Scientist: The target is the CXXX repeat peptide modification system protein from Eubacteriales: MMNHIKVGKVTVAEKNFMLPIYNRRASLEELILTVSEKVHPDLYGKINNDLASTRIEYDNWWQKMQQKYSWKVNQNGYWIMDFNTCEVMLNEECEQANV

The starting nanobody, numbered sequentially along its chain, is: DVQLVESGGGLVQAGGSLGLSCAASGTISSKNIMGWYRQAPGKQREMVATSTSGGTTYYADSAKGRFTISRDNAKNTVYLQMNSLKPEDTAVYYCNYFSVGRGIRGRDYWGQGTQVTVSS

Predicted complex (target, then binder):
Amino acid sequence: MMNHIKVGKVTVAEKNFMLPIYNRRASLEELILTVSEKVHPDLYGKINNDLASTRIEYDNWWQKMQQKYSWKVNQNGYWIMDFNTCEVMLNEECEQANV
Amino acid sequence: DVQLVESGGGLVQAGGSLGLSCAASGTISSKNIMGWYRQAPGKQREMVATSTSGGTTYYADSAKGRFTISRDNAKNTVYLQMNSLKPEDTAVYYCNYFSVGRGIRGRDYWGQGTQVTVSS
Repeated sequence: MMNHIKVGKVTVAEKNFMLPIYNRRASLEELILTVSEKVHPDLYGKINNDLASTRIEYDNWWQKMQQKYSWKVNQNGYWIMDFNTCEVMLNEECEQANV
Repeated sequence: DVQLVESGGGLVQAGGSLGLSCAASGTISSKNIMGWYRQAPGKQREMVATSTSGGTTYYADSAKGRFTISRDNAKNTVYLQMNSLKPEDTAVYYCNYFSVGRGIRGRDYWGQGTQVTVSS
């Protein structure tokens, strides 16, 4: 079971900077799940490389936001953002449900 | 939660070799990607090499031919053998674990980093 804790909000400008990064990461994650690693190892490797670069951009933005807003640390979970409201939540998996 | 235990960093002369190790424990997904990233002072963190749980490896151009990533799935441990080291390989090396968890997107876990220093 997921435990959602609202930690704050970002500005619309900050959200607009992240939105294309988030969308690119989501698309690459879907591709890496659907492309057969055994059948297309070279394509899989290229997708993984692009995903690795995008994940770094993603992490840099979140680190910048944490530095600015001093939200709860994301050690045991991850932040998610509602792109309509710019609200940020810490999403943690419940240990009873996730063992 | 995934915890990563890194080892193997240190000081080595140019042309030398060094091996890194990273063991993952905790809630380990059946499909995951482990790898090594590095960050030199004043530069962005970059991918060095990755290994999927399915056996596919990928190397940055700077690592090809000199570095070898390998993986022991039974131990959830990834290794990086670095040969022919150059001063430009000096960086903090980070282990990364990327899982496709339950939900919409995968999750990243990072090690604390280990310093590799290559002297001329």

Colleague: All structures here are modelled, and every verdict on binding is a prediction from those models, not a measurement.

Scientist: Is predicted binding lost with T56S?

Colleague: No, it's gained. In CDR2, the binder's Thr56 hydrogen-bonds to the target's Glu37 through both side chain and backbone. Serine drops a methyl group but keeps the hydroxyl and its bond to Glu37. The backbone bond is missing in this model, so the contacts don't readily explain the gain. This becomes the running best.

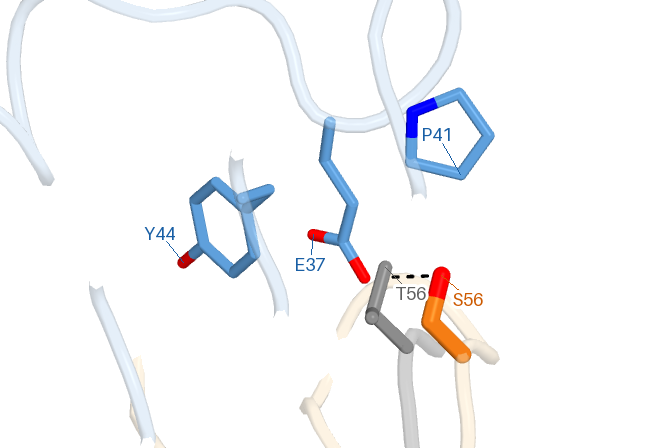
T56S beside the target's Glu37 and Tyr44, with the old side chain gray, the new one orange and target residues blue. In every panel, a dashed line is a polar contact in that particular model; the description keeps to bonds found in a majority of the models.

Scientist: Assume N96R were introduced. Is binding predicted to drop?

Colleague: Yes, steeply. The binder's Asn96, in CDR3, hydrogen-bonds to the target's Arg55, and with arginine there the model finds no reliable docking. A long, positive side chain facing another arginine is probably a poor substitute for a compact, neutral amide.

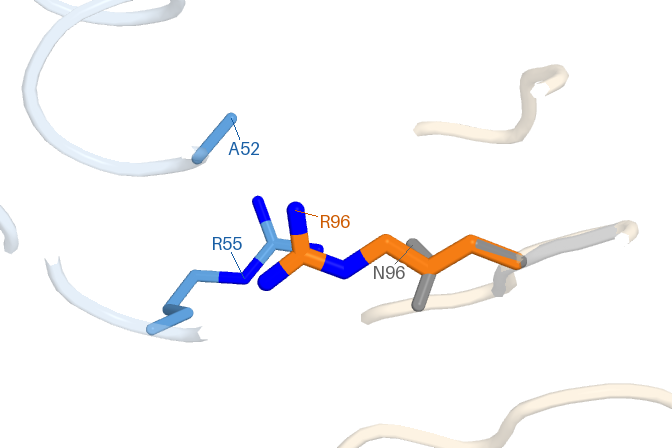
N96R laid onto the earlier pose, near the target's Ala52 and Arg55.

Scientist: How is the predicted favourability of binding affected by G106D?

Colleague: It goes down. The backbone of Gly106 in CDR3 hydrogen-bonds to the target's Arg25 and Glu29. Aspartate loses those bonds and only grazes Arg25. Adding a side chain may keep the loop from lying close to this helix.

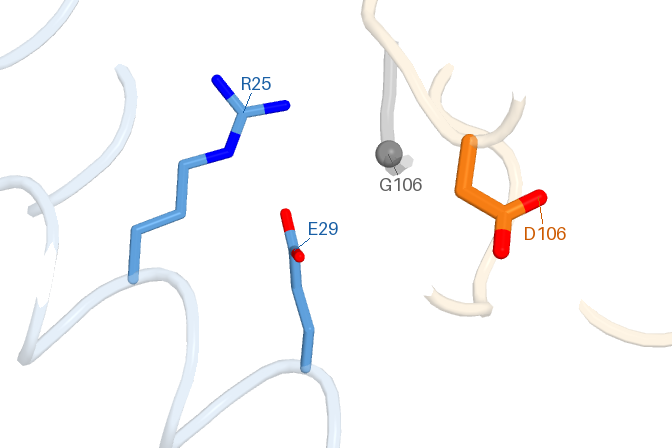
G106D with the target's Arg25 and Glu29.

Scientist: Is predicted binding lost with N96R+R107M?

Colleague: Yes, it declines sharply. The binder's Arg107, also in CDR3, has only a faint contact with the target's Arg25 beforehand, and the double variant has no dependable placement. N96R does comparable damage alone, so we learn only that methionine at 107 doesn't rescue it.

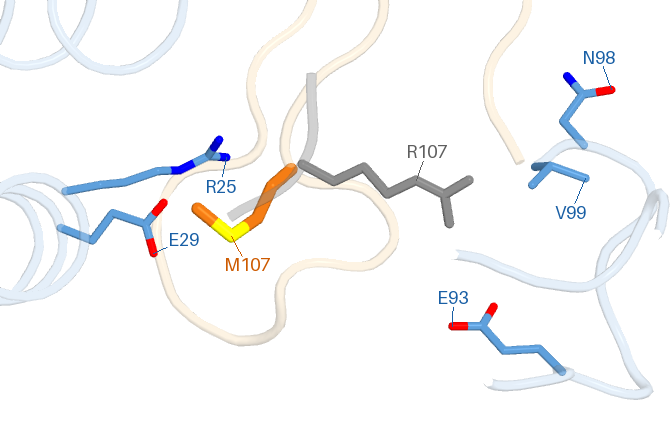
R107M laid onto the earlier pose, near the target's Arg25, Glu29 and Glu93.

Scientist: Assume Y58F+R105I were introduced. Is binding predicted to drop?

Colleague: No, it's predicted to rise. The binder's Tyr58 in CDR2 rests against the target's Gly45, while phenylalanine, lacking the hydroxyl, also reaches Tyr44 and Asn48. In CDR3, Arg105 merely brushes the target's Tyr22 and Glu29, whereas isoleucine nestles against its Tyr22, Arg25, Ala26 and Tyr58. Both swaps plausibly improve nonpolar packing, though neither can take the credit alone. The pair joins the running best.

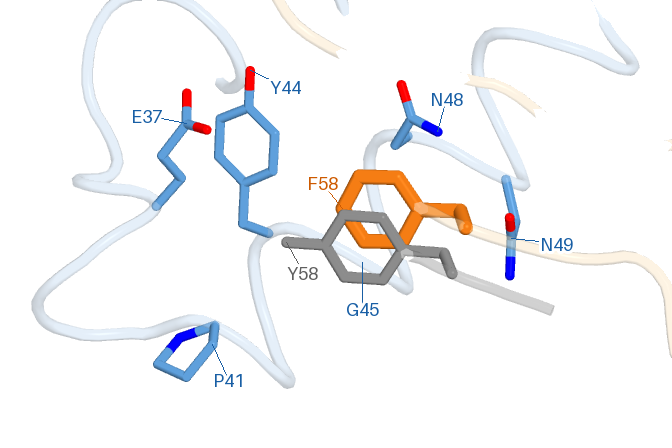
Y58F with the target's Tyr44, Gly45 and Asn48.

Scientist: How does N96G affect the predicted favourability of binding?

Colleague: It goes far down. Glycine removes the side chain that bonds to the target's Arg55, and the modelled docking becomes uncertain. Since glycine adds neither bulk nor charge, the asparagine itself seems to supply something important.

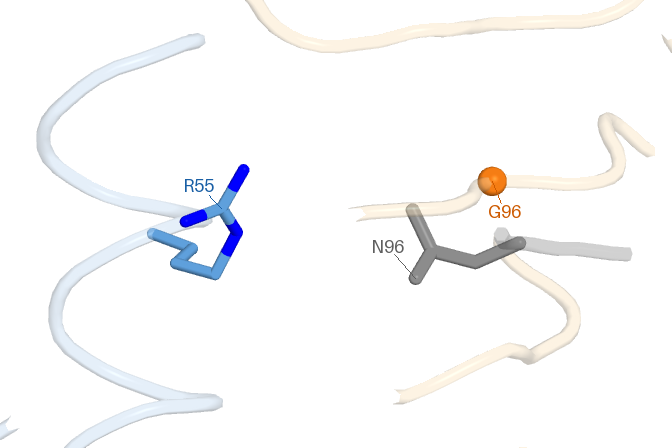
N96G opposite the target's Arg55.

Scientist: Is predicted binding lost with V100L?

Colleague: No, it's gained. Val100 in CDR3 lies against the target's Ile32 and Leu33. Leucine keeps Ile32 and trades Leu33 for Glu29, although the binder's Gly101 loses a backbone bond to Glu29. The longer nonpolar side chain may fit this stretch of helix better. Leu100 stays in the running best.

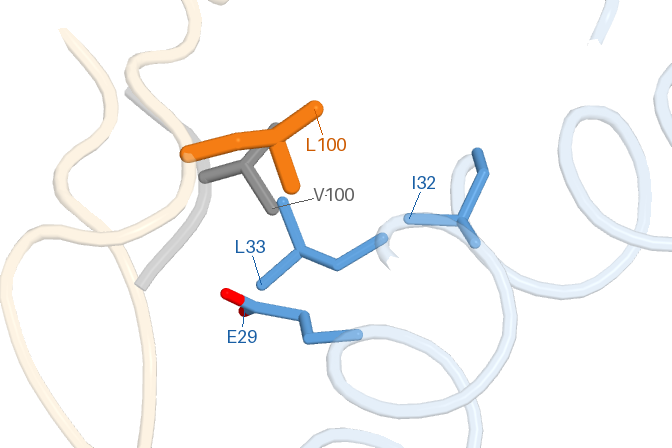
V100L among the target's Glu29, Ile32 and Leu33.

Scientist: Suppose N96Y were introduced. Is binding predicted to drop?

Colleague: Yes, by a wide margin. Again the model can't settle on a complex. Tyrosine can form hydrogen bonds, but its hydroxyl sits at the far end of a bulky ring. Together with arginine and glycine, this suggests the target's Arg55 needs a polar partner of about asparagine's reach.

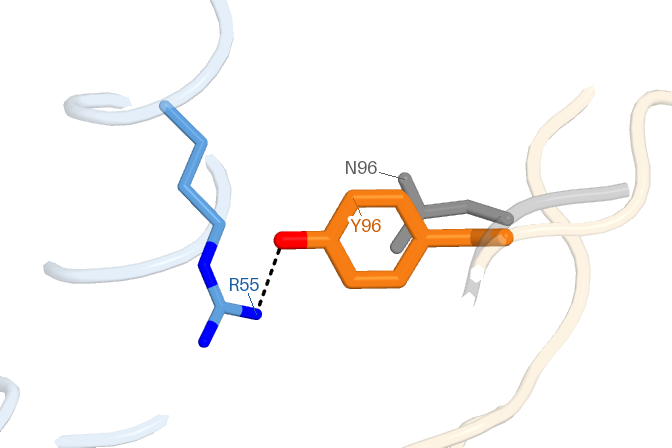
N96Y facing the target's Arg55.

Scientist: What happens to the predicted favourability of binding with I104V+G106L?

Colleague: It falls a long way. In CDR3, Ile104 touches the target's Ala26, while valine finds no lasting partner. Leu106 gives up glycine's backbone bonds to Arg25 and Glu29 and meets the target's Tyr78 instead. The binder's Ile105 also leaves Tyr22 and Arg25 for Tyr78, and its framework Arg45 gains a salt bridge to the target's Asp59. The loop appears displaced. Given G106D, I suspect the loss of glycine, but this step doesn't separate the swaps.

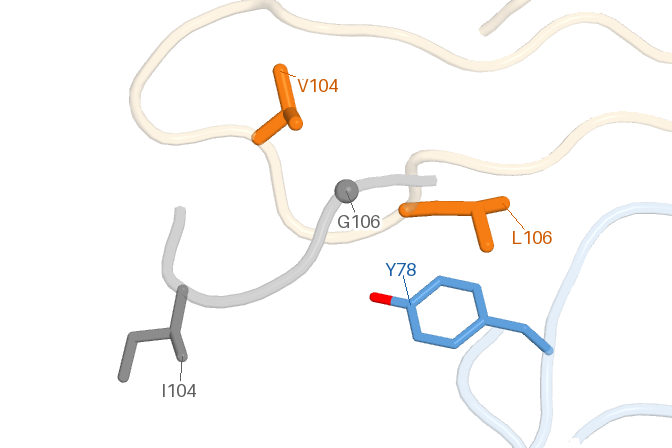
I104V+G106L near the target's Tyr78, with the old binder laid onto the new pose.

Scientist: Is predicted binding lost with R102K+I104V?

Colleague: No, it's preserved. Neither arginine nor lysine at 102 in CDR3 holds a steady contact, and Val104 leans on the target's Tyr22 in place of Ala26. Valine being tolerated here points further toward Leu106 as the trouble in the previous step. The running best is unchanged.

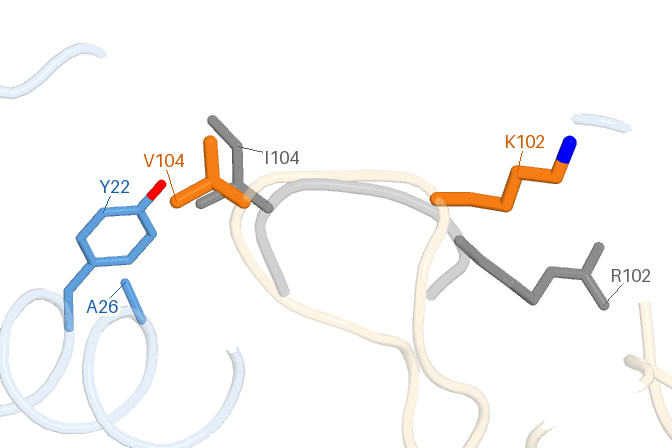
R102K+I104V, with the target's Tyr22 and Ala26.

Scientist: Assume G101K+I104V were introduced. Is binding predicted to drop?

Colleague: No, it's predicted to stay about level. Lysine at 101 in CDR3 only skims the target's Leu33, as glycine does, and Val104 leaves Ala26 for a glancing contact with Glu29. The binder's Arg102 gains a salt bridge to the target's Glu30, rests on Leu33 and hydrogen-bonds to its backbone. Those additions bring no net gain, so neither swap is kept.

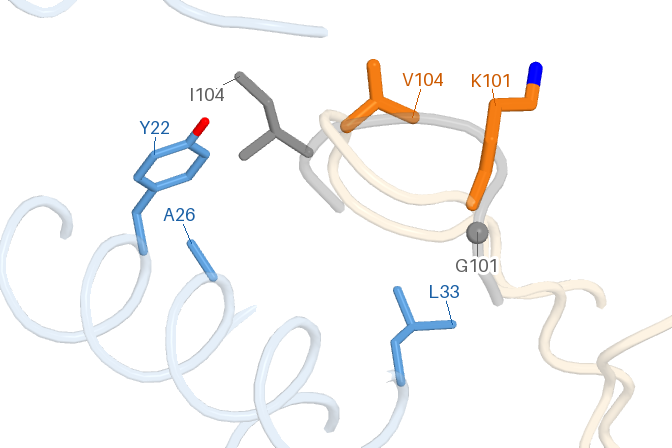
G101K+I104V with the target's Tyr22, Ala26 and Leu33.

Scientist: How is the predicted favourability of binding affected by I104G?

Colleague: It's essentially unaffected. Removing the side chain gives up the contact with the target's Ala26 and leaves just a trace of one with Glu29. Ile104 therefore seems to contribute little, although it remains in the running best.

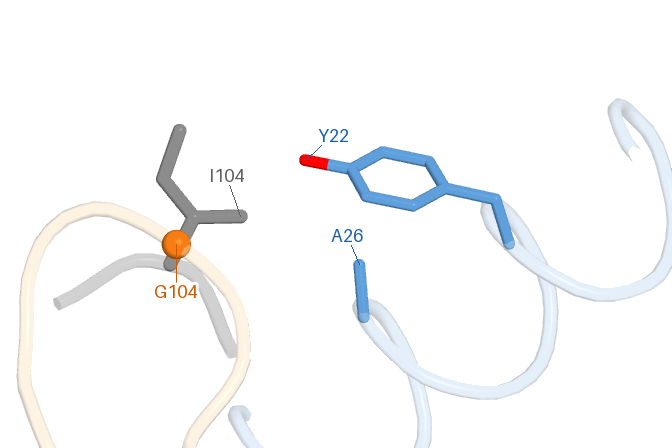
I104G near the target's Tyr22 and Ala26.

Scientist: Is predicted binding lost with F98N+R107G?

Colleague: Yes, it declines heavily. In CDR3, Phe98 sits against the target's Glu29, Leu51 and Arg55, and Arg107 now lies along its Tyr78. With both replaced, no trustworthy complex emerges. Losing an aromatic ring from that patch could be costly, but so could losing the arginine or loosening the loop with glycine. We can't divide the blame.

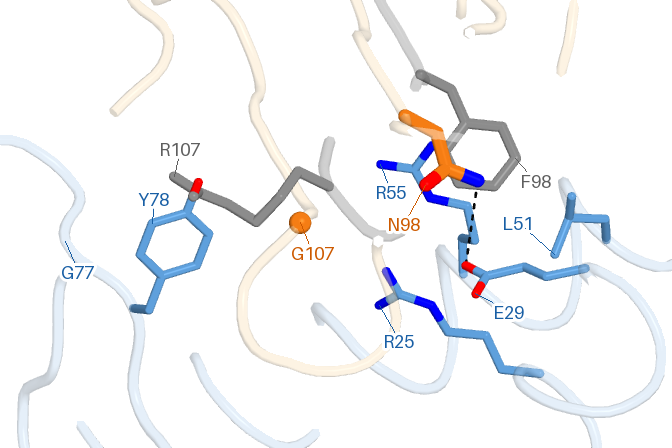
F98N+R107G with the target's Glu29, Leu51, Arg55 and Tyr78.

Scientist: Assume G101K were introduced alone. Is binding predicted to drop?

Colleague: No, it's predicted to hold roughly steady. Lys101 still hardly meets the target's Leu33, and the binder's Arg102 again engages Glu30 and Leu33, so that shift doesn't require Val104. An exposed salt bridge may gain little over leaving both charges in water. The swap isn't carried forward.

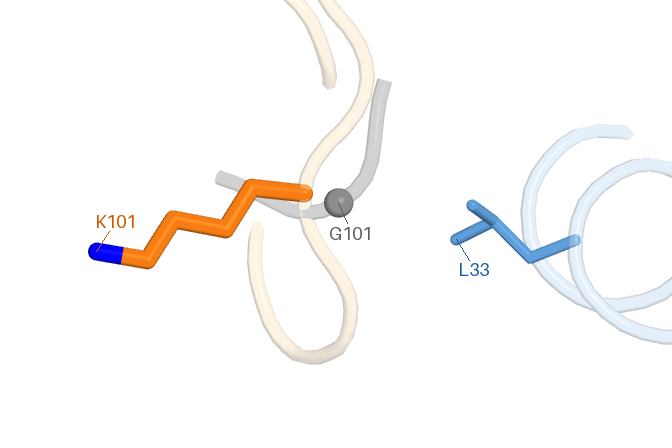
G101K beside the target's Leu33.

Scientist: How does I105V affect the predicted favourability of binding?

Colleague: It goes down. The binder's Ile105 covers the target's Tyr22, Arg25 and Ala26. Valine, one carbon smaller, keeps Tyr22 and Arg25 but misses Ala26. Being nonpolar apparently isn't enough here, and the side chain also needs sufficient size.

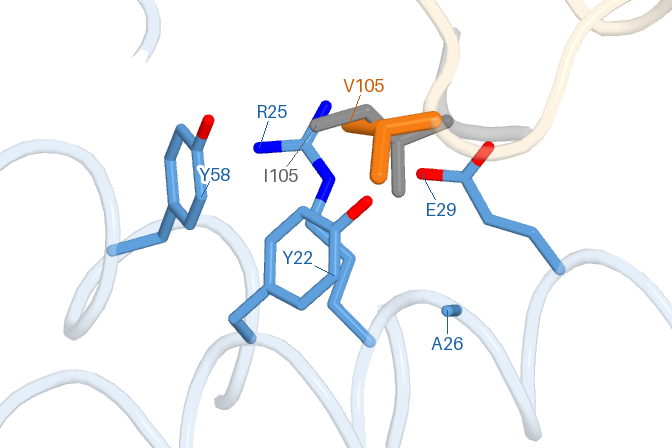
I105V with the target's Tyr22, Arg25 and Ala26.

Scientist: Is predicted binding lost with I105F?

Colleague: No, it's about the same. Phenylalanine keeps isoleucine's partners and extends to the target's Glu29 and Tyr58. Elsewhere, the binder's framework picks up contacts and Leu100 shifts from the target's Ile32 to Leu33, while Phe98 loses the target's Glu29 and Thr52 loses its Tyr44. Gains and losses may cancel, and Ile105 stays.

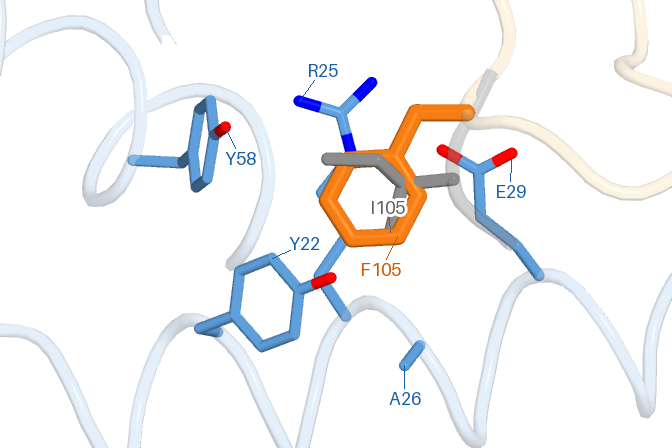
I105F among the target's Tyr22, Arg25, Ala26, Glu29 and Tyr58.

Scientist: Which design comes out best overall?

Colleague: The one carrying T56S+Y58F+V100L+R105I, with a confidently modelled interface and far better predicted binding than the start: DVQLVESGGGLVQAGGSLGLSCAASGTISSKNIMGWYRQAPGKQREMVATSTSGGSTFYADSAKGRFTISRDNAKNTVYLQMNSLKPEDTAVYYCNYFSLGRGIIGRDYWGQGTQVTVSS

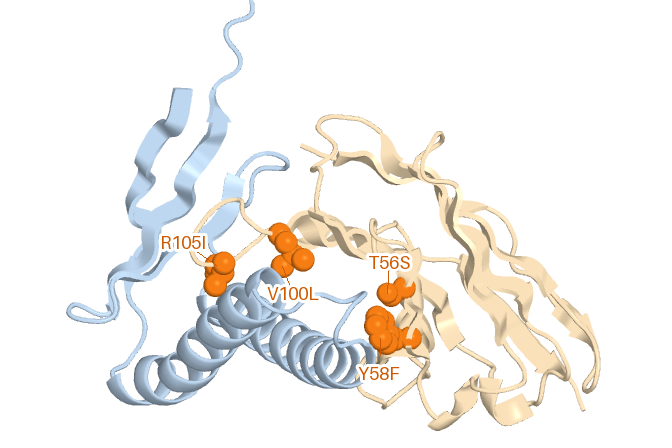
The whole final complex, with the target pale blue, the binder pale orange and side chains that differ from the start as orange spheres.

Scientist: So what does this target want from a binder?

Colleague: The predictions favour a CDR3 fitted closely to its helices. Keep Asn96 for its hydrogen bond to the target's Arg55, and Gly106 for its backbone bonds to Arg25 and Glu29. The binder's Asp108 forms salt bridges with both of those arginines, and Phe98 lies against the target's Leu51 and Arg55, though neither is tested alone.

Around that core, they favour nonpolar side chains of adequate size: leucine at 100 against the target's Glu29 and Ile32, and isoleucine or phenylalanine at 105 over its Tyr22, Arg25 and Ala26. In CDR2, the favoured design offers the hydroxyls of Thr52 and Ser56 to the target's Glu37, and Phe58 to its Tyr44 and Gly45.

Binder positions 101, 102 and 104 tolerate the swaps tried, with little to gain. The predictions argue against replacing Asn96, adding a side chain at 106, shrinking 105 to valine, or giving up Phe98 and Arg107 together.